# Reshaping a minibinder for a thioredoxin domain-containing protein

The starting design is a 71-residue helical minibinder, rich in arginine, for which the calculation finds no settled position on the target. That target is a thioredoxin domain-containing protein from Pleosporomycetidae, and the sequence shown may be just one of its domains.

Target sequence: MDAATFAAASAIPRWPAKASKDYINARNDLLKKEYELRAHIERVAALRRSLPKGALMRPYDFDEGSFNSDGSKPARKTSLADLAADGRSVVLYHFMYDPEDEKPCGMCSMIVDSFNGVGKHLAQNVNFAVVGKAELPKLQTWAQKRGWKNIRILSSHGTTFNADMNVERPVWAKDCKQMPGVSVFKKDEEGNVRHVYTAYPCIEPKSERGLDLLATTYNVLDLTPEGRGQWYATNEYV

Starting design: MERQMRRLLRQVRRSRDPEEWQRLSSQMRAAFFAFLKLPGVTPLTPEYRRAFRLFKRFNRVVDRKLEALAQ

This is the structural model for those sequences.
Amino acid sequence: MDAATFAAASAIPRWPAKASKDYINARNDLLKKEYELRAHIERVAALRRSLPKGALMRPYDFDEGSFNSDGSKPARKTSLADLAADGRSVVLYHFMYDPEDEKPCGMCSMIVDSFNGVGKHLAQNVNFAVVGKAELPKLQTWAQKRGWKNIRILSSHGTTFNADMNVERPVWAKDCKQMPGVSVFKKDEEGNVRHVYTAYPCIEPKSERGLDLLATTYNVLDLTPEGRGQWYATNEYV
Amino acid sequence: MERQMRRLLRQVRRSRDPEEWQRLSSQMRAAFFAFLKLPGVTPLTPEYRRAFRLFKRFNRVVDRKLEALAQ
């Protein structure tokens, strides 16, 4: 946005009447940064869309199943190719739940709660699913406990998928049995499944916040004077 | 586990080796994730708040060191 356009925009009264001059000036300075942020967000999104053709994916067979209203938990096999079959992008959230753990990651549970809330609109646009290393019955039991009825649930148990996607003992966090992330796949012109994009919460040189765009709770807290505070999601709502 | 996290924080504060920072970060993340999975751990417990503060302090130290290295 050029300076003349911003000056005209900043002259429009948008804030509650009787806001102080100091507040108005500071808020307009912030508005300028918010416009810069919007432009940068679109620039980064365009760079993601312009990534060259990604790696050819190996075949992977997942166990798939959520839960029915009556509590039953049907299961079937679903391949990565099946997920991509209609040509739309496949978006998988890497849900941190190791087979040997009693409970999954609380932060992951918070994030998937929000995906469930928008699950029907996601399904209109992409083939979205949550994938975890725990066996399917364990994932289904957790999904039922959380009420995740609007999203697909996959188990990668018995596959190399998590290791191959660097969410199982990755080189930058080799002491972590599982790590969270988000990955995108799509068929190419020849019908082969290609990797498109992956993000992790921690990628050097930054130790946190790599998944902030997917973390609705934290994005809301960032609008407040309190900010994020001394709070980290656990599995308990308390 | 809290004792382990305190030790890792002291080690990273003294370290000048970026490869060691990465190794210690891996260990701290694993320790914190394991702590969050323990039975009875909620944001209301005192040990939760102590572990959270140690994890956030550790991450701030690493981020500051990486920023300084980029100078």
């Amino acid at each position: 946005m050029d300076a003349a356009t911003f000056a005209a925009a900043s002259a429009i009264p948008r804030w509650p009447a009787k806001a102080s001059k100091d507040y108005i000036n500071a808020r307009n300075d912030l508005l300028k940064k918010e416009y810069e942020l919007r432009a940068h967000i679109e620039r980064v999104a365009a760079l993601r869309r312009s990534l060259p053709k990604g790696a050819l994916m190996r075949p992977y067979d997942f166990d798939e199943g959520s839960f029915n209203s009556d509590g039953s938990k049907p299961a079937r096999k679903t391949s990565l190719a099946d997920l991509a079959a209609d040509g739309r992008s496949v978006v998988l959230y890497h849900f941190m739940y190791d087979p040997e753990d009693e409970k999954p990651c609380g932060m992951c549970s918070m994030i998937v709660d929000s995906f469930n809330g928008v699950g029907k609109h996601l399904a209109q646009n992409v083939n979205f699913a949550v994938v975890g290393k725990a066996e399917l019955p364990k994932l289904q039991t957790w999904a039922q406990k959380r009420g995740w009825k609007n999203i697909r649930i996959l188990s990668s148990h018995g596959t190399t998928f998590n290791a191959d996607m660097n969410v199982e003992r990755p080189v930058w966090a080799k002491d972590c049995k599982q790590m969270p992330g988000v990955s995108v796949f799509k068929k190419d012109e020849e019908g082969n499944v290609r990797h498109v994009y992956t993000a992790y919460p921690c990628i050097e040189p930054k130790s946190e916040r790599g998944l902030d765009l997917l973390a609705t709770t934290y994005n809301v807290l960032d609008l407040t004077p309190e900010g994020r505070g001394q709070w980290y999601a656990t599995n308990e709502y308390v | 586990m809290e004792r382990q996290m305190r030790r890792l924080l002291r080690q990273v504060r003294r370290s000048r080796d970026p490869e060691e920072w990465q190794r210690l970060s891996s260990q701290m993340r694993a320790a914190f994730f394991a702590f969050l999975k323990l039975p009875g751990v909620t944001p209301l417990t005192p040990e939760y708040r102590r572990a959270f503060r140690l994890f956030k302090r550790f991450n701030r130290v690493v981020d500051r060191k990486l920023e300084a290295l980029a100078q």

All structures and binding outcomes here are computer predictions, based on how a model rates the interface, and none is measured. Each variant is made from and compared with the baseline, the best design up to that point. Residues belong to the binder unless marked as the target's.

## Variant 1

S to R at position 25, with R to Q at position 49, is expected to reduce affinity. The pair moves a positive charge from helix 3 to helix 2. Neither this variant nor the start docks reliably, so contacts cannot explain the loss.

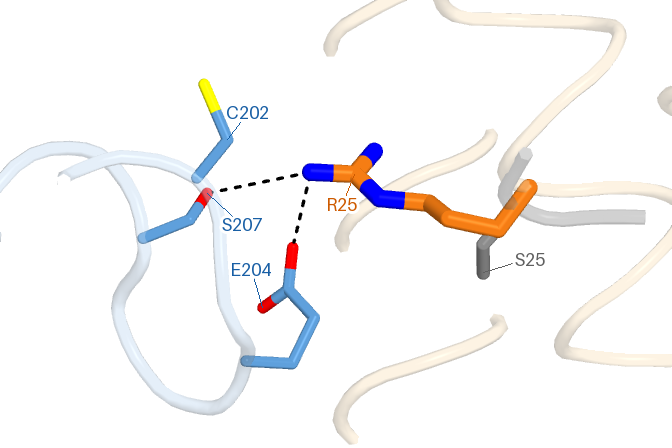
S to R at position 25, with the old side chain in gray, the new one in orange, and target C202, E204 and S207 in blue. Throughout, dashed lines are the polar contacts of just the one model drawn; the text goes by what most predictions agree on, which may be fewer bonds.

## Variant 2

F to H at position 33 and F to D at position 52 give a poorer predicted binder. Helices 2 and 3 each trade a phenyl ring for a polar group. This may remove useful hydrophobic surface, though the binder's placement remains too uncertain to tell.

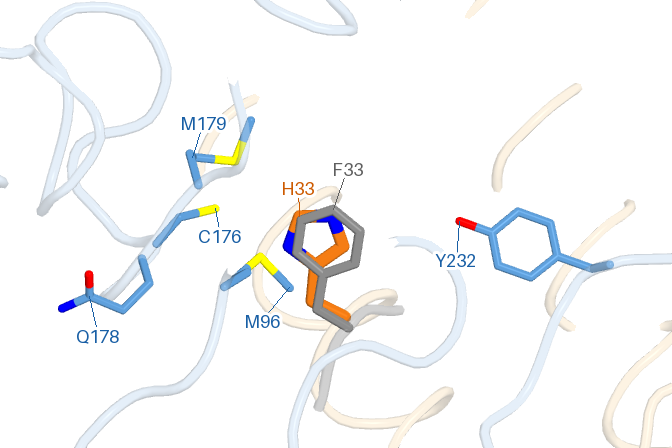
F to H at position 33, shown with target M96, C176, M179 and Y232.

## Variant 3

With S to R at position 25 and F to Y at position 33, computed binding is about unchanged. An added charge and a hydroxyl on helix 2 are not enough to settle the binder on the target. The starting design remains the baseline.

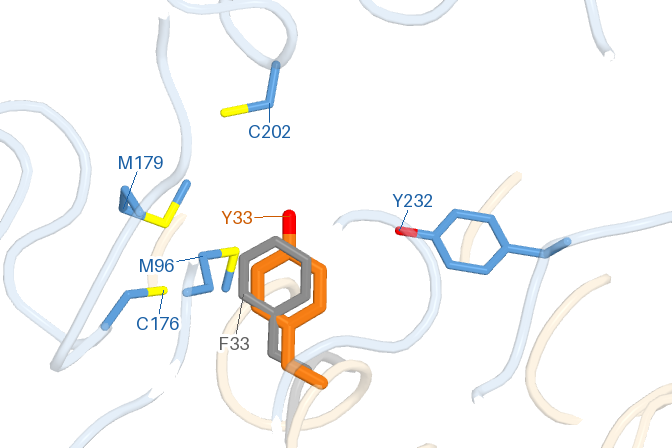
F to Y at position 33, among target M96, C176, M179 and C202.

## Variant 4

Q to Y at position 22 and F to Y at position 55 make little difference to predicted affinity. Helix 2 gains an aromatic ring and helix 3 a hydroxyl, but no dependable binding mode emerges. Neither mutation is kept.

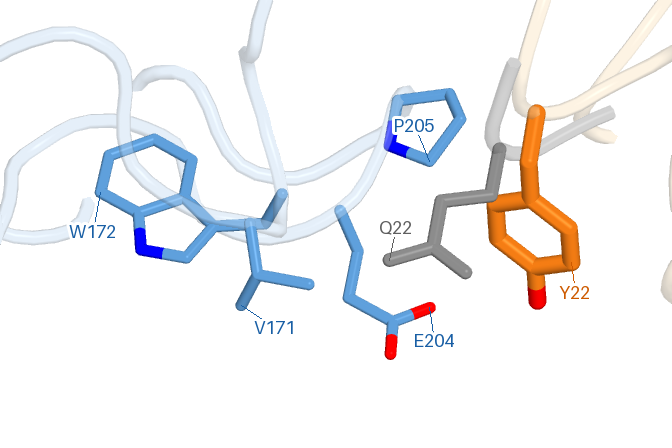
Q to Y at position 22, with target V171, W172, E204 and P205.

## Variant 5

The pairing of A to R at position 30 with R to F at position 49 is disfavored by the calculation. A small helix 2 residue becomes long and charged, while a charged helix 3 residue becomes hydrophobic. There are no trustworthy contacts to show which matters.

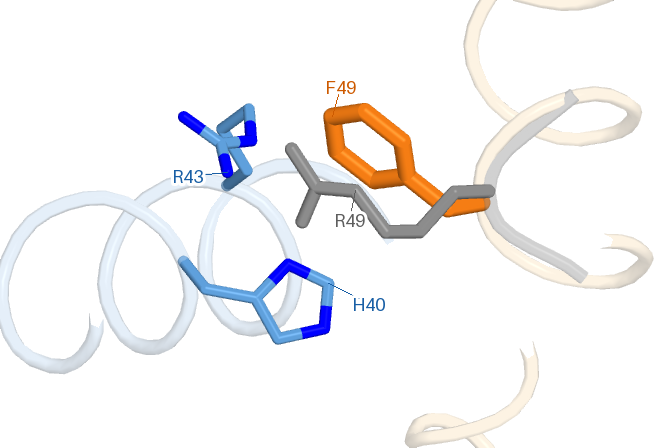
R to F at position 49, with the old binder laid onto the new pose near target H40 and R43.

## Variant 6

Together, S to R at position 25, R to F at position 29 and F to Y at position 33 are expected to enhance affinity. The binder now has a well-defined pose, with helix 2 against the target. R25 forms a salt bridge with target E204 and a hydrogen bond to target S207. F29 rests on target M179, and Y33 lies against target M96 and M179.

Only F29 separates this design from variant 3, so it makes the difference in this background. The likely reason is that the target's methionine patch accommodates an aromatic ring more readily than a charged arginine. All three mutations enter the baseline.

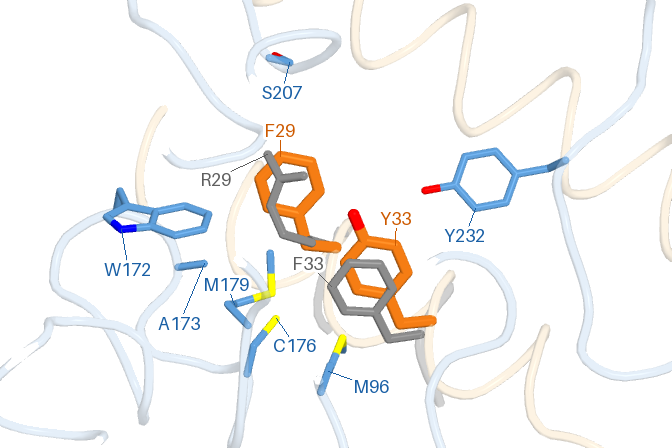
R to F at position 29 and F to Y at position 33, with target M96, W172, A173 and M179.

## Variant 7

Q to R at position 22 plus K to F at position 37 sends computed binding sharply down. In the baseline, Q22 only grazes target E204, while K37, further along helix 2, forms a salt bridge with target D101. Phenylalanine cannot replace that charge pair, which may be why the variant no longer docks reliably, although R22 could contribute.

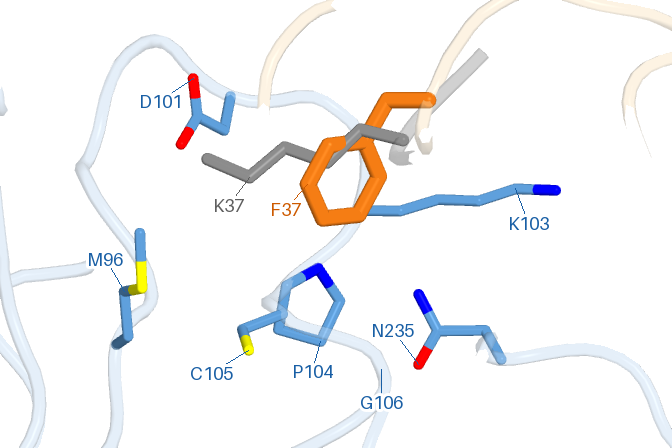
K to F at position 37, with the variant laid onto the earlier design's pose beside target D101, K103 and P104.

## Variant 8

R to N at position 16 and F to Y at position 55 yield a better predicted binder. Position 16, in a loop, makes no lasting target contact before or after. On helix 3, Y55 just reaches target Y232, where F55 has no consistent partner. So light a touch hardly explains the gain, and Y55 also appears in the neutral variant 4, which lacks a defined pose. Both mutations are carried forward.

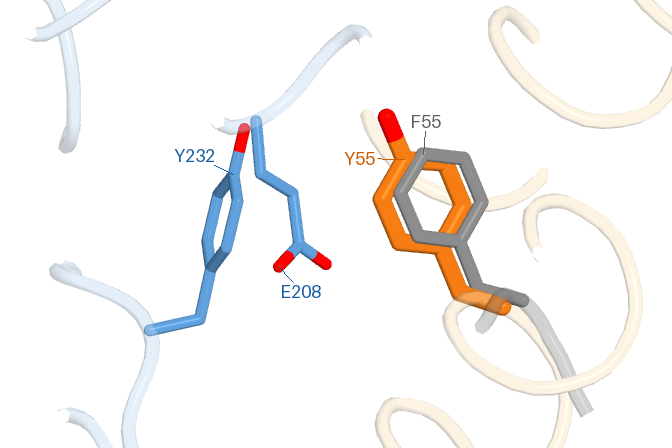
F to Y at position 55, next to target E208 and Y232.

## Variant 9

The combination of Y to F at position 33, L to V at position 36 and D to F at position 63 is expected to hurt. In the baseline, Y33 meets target M96 and M179, L36 meets target Y232, and D63 on helix 3 lies against target K206. The variant's placement becomes uncertain. The missing hydroxyl, the shorter side chain at 36 or the loss of an acid beside a lysine could each be responsible.

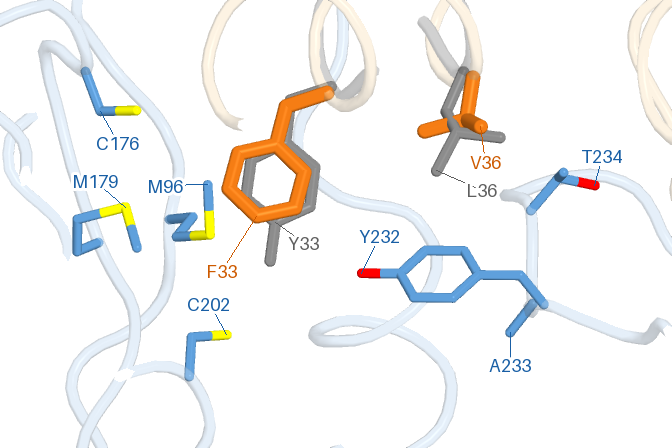
Y to F at position 33 and L to V at position 36, with target M96, M179 and Y232.

## Variant 10

Y to A at position 48 and R to Q at position 49 are favored by the calculation. Y48, on helix 3, leans on target Y232 and hydrogen bonds to its backbone, and alanine gives up both interactions. Position 49 has no steady partner either way.

Meanwhile, L36 shifts from target Y232 to target C105 and M107 and gains a backbone-to-backbone hydrogen bond with target G106. Removing the bulky tyrosine may let helix 2 seat better, though neither mutation is tested alone. Both join the baseline.

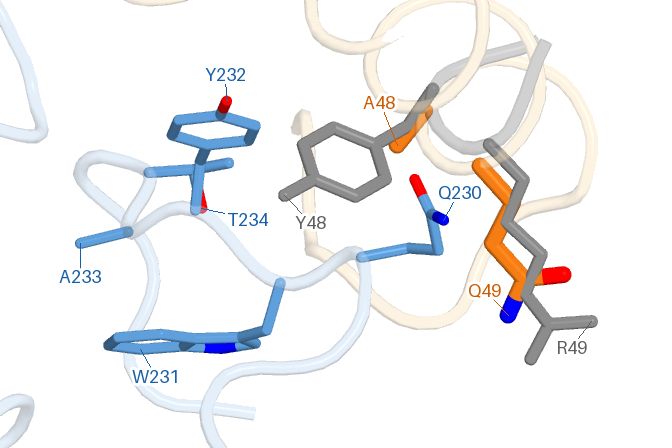
Y to A at position 48 and R to Q at position 49, with target Q230, W231, Y232 and T234.

## Variant 11

After Q to V at position 27 and L to D at position 66, computed binding goes down. Position 27 on helix 2 brushes target D175 in both forms. On helix 3, the nonpolar contact between L66 and target P205 gives way to a negative charge near target E204, so repulsion is a plausible cause. F29 gains target C176, but Y33 loses target M179 and L36 loses target C105 and G106.

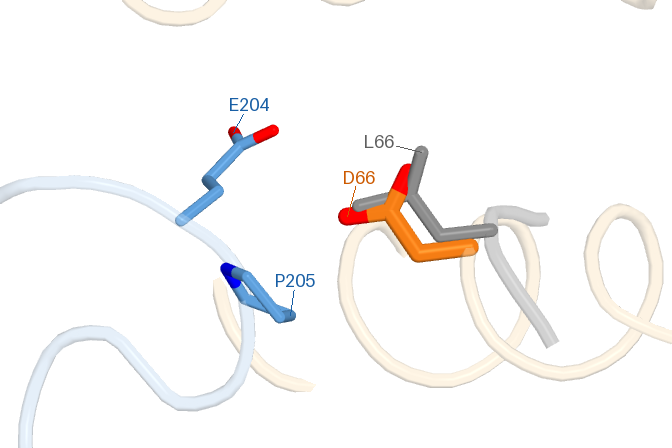
L to D at position 66, beside target E204 and P205.

## Variant 12

S to A at position 26 with L to M at position 36 makes a much poorer predicted binder. S26 on helix 2 hydrogen bonds to the backbone of target K174 and D175 and to that aspartate's side chain. Alanine, lacking the hydroxyl, keeps only a contact with target A173. M36 leaves the leucine's site at target C105, G106 and M107 for target Y232 and T234, and the R25 salt bridge is lost too. Either mutation could account for the drop.

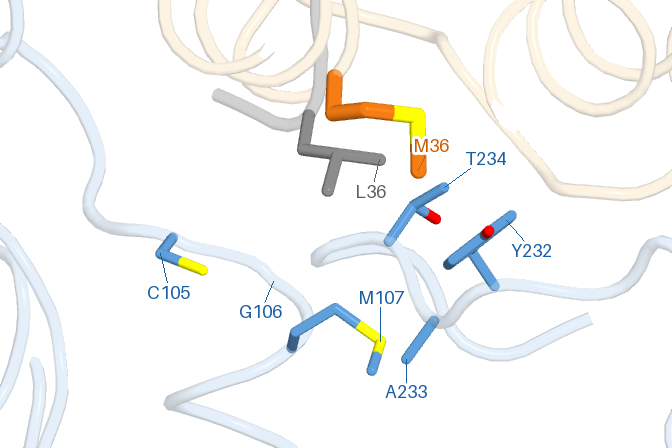
L to M at position 36, with target C105, G106, M107, Y232 and T234.

## Variant 13

P to E at position 43 and F to L at position 52 are expected to reduce affinity greatly. In the loop between helices 2 and 3, P43 sits against target W231 and T234. Glutamate hydrogen bonds to that tryptophan and exchanges target T234 for V238. On helix 3, F52 spans target Q230, W231 and Y232, whereas leucine misses the tryptophan. L36 also slips back to target Y232. A looser loop, a smaller hydrophobic surface or both may unsettle the fit.

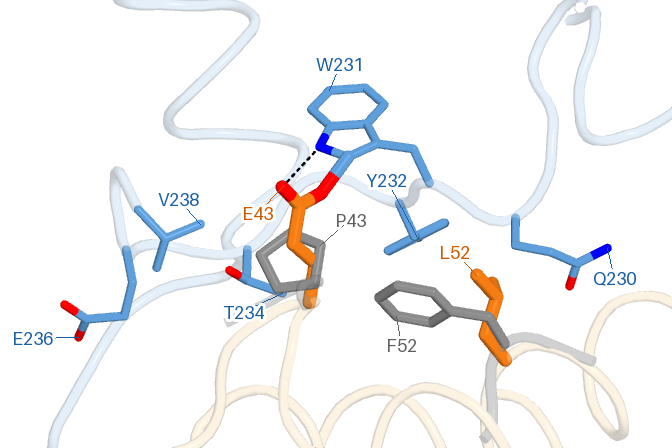
P to E at position 43 and F to L at position 52, around target Q230, W231, Y232 and V238.

## Variant 14

R to S at position 25, combined with K to R at position 56, lowers computed binding. Serine loses the salt bridge to target E204 and a hydrogen bond to the backbone of target C202. On helix 3, R56 preserves the lysine's links to target E208 and Y232, but not those to target G229 and Q230. Both sites shed contacts, and Y33 and L36 lose some as well, so the cost cannot be assigned to one mutation.

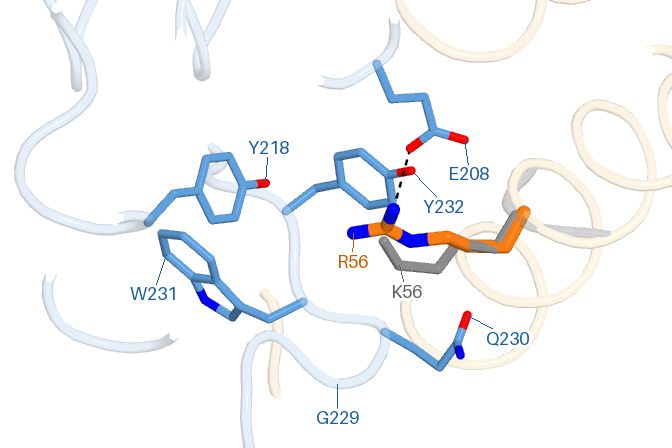
K to R at position 56, with target E208, G229, Q230 and Y232.

## Variant 15

F to L at position 32 and Y to L at position 33 are strongly disfavored by the calculation. F32 lies against target Y232, while L32 finds no regular partner. L33 retains target M96 but loses target M179. Leucine is hydrophobic too, which suggests that this part of helix 2 needs the reach or flat face of a ring at one or both positions.

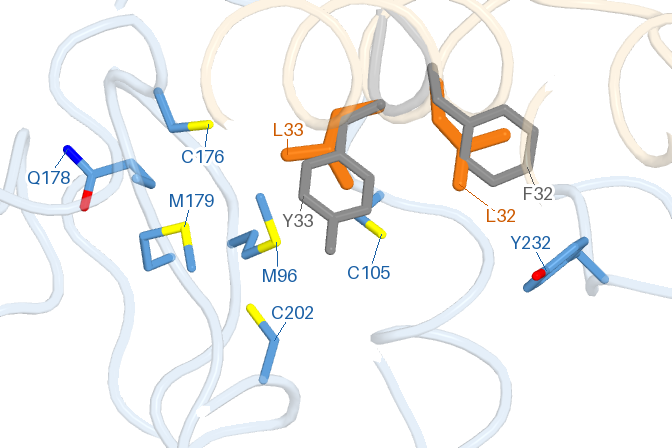
F to L at position 32 and Y to L at position 33, with target M96, M179 and Y232.

## Variant 16

W to L at position 21 and Q to Y at position 22 are expected to help. Contacts at these helix 2 sites do not explain why: position 21 has no stable partner in either form, and Y22 trades a hydrogen bond to the backbone of target V171 for a glancing touch on target E204.

The benefit may be indirect, since F29 gains target W172 and A173 and D63 gains packing against target S207, although P39 and L66 lose contacts. Y22 brings no evident gain in variant 4, so any contribution probably depends on context. Both mutations are kept.

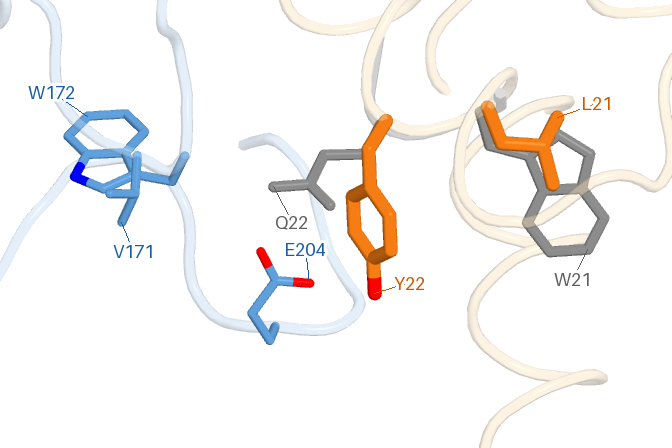
W to L at position 21 and Q to Y at position 22, near target V171, W172 and E204.

## The final design

Variant 16 is the best design overall and a far better predicted binder than the start. It carries N16, L21, Y22, R25, F29, Y33, A48, Q49 and Y55.

Final sequence: MERQMRRLLRQVRRSNDPEELYRLRSQMFAAFYAFLKLPGVTPLTPEAQRAFRLYKRFNRVVDRKLEALAQ

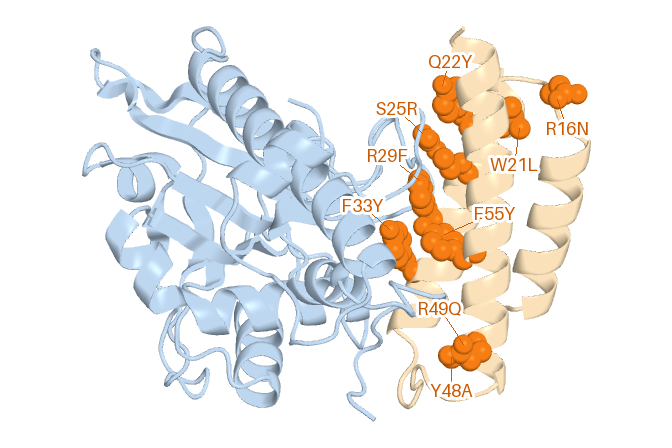
The whole final complex, with the target in pale blue, the binder in pale orange and the side chains that differ from the start as orange spheres.

## What this target wants from a binder

The predictions favor a hydrophobic, largely aromatic face on helix 2. The clearest case is F29, which ends up against target W172, A173 and M179. Beside it, Y33 covers target M96 and M179, F32 meets target Y232, and L36 fits against target C105 and M107. A second patch, from target Q230 to V238, receives the binder loop around P43 along with the rings of F52 and Y55.

Around this core, the calculation favors matched polar groups. Positive R25, K37 and K56 pair with target E204, D101 and E208, respectively, while acidic D63 and E67 sit by target K206. The small hydroxyl-bearing S26 suits the target loop at K174 and D175.

Designs are predicted to fare worse when they shrink the aromatics at 32, 33 and 52, remove the salt bridges or the S26 hydroxyl, replace L36 or P43, or put an acid near target E204. These changes are tested in combination, so each warning is an inference. Not every contact needs preserving: the favored designs give up hydrogen bonds at positions 22 and 48 while gaining contacts in the hydrophobic core.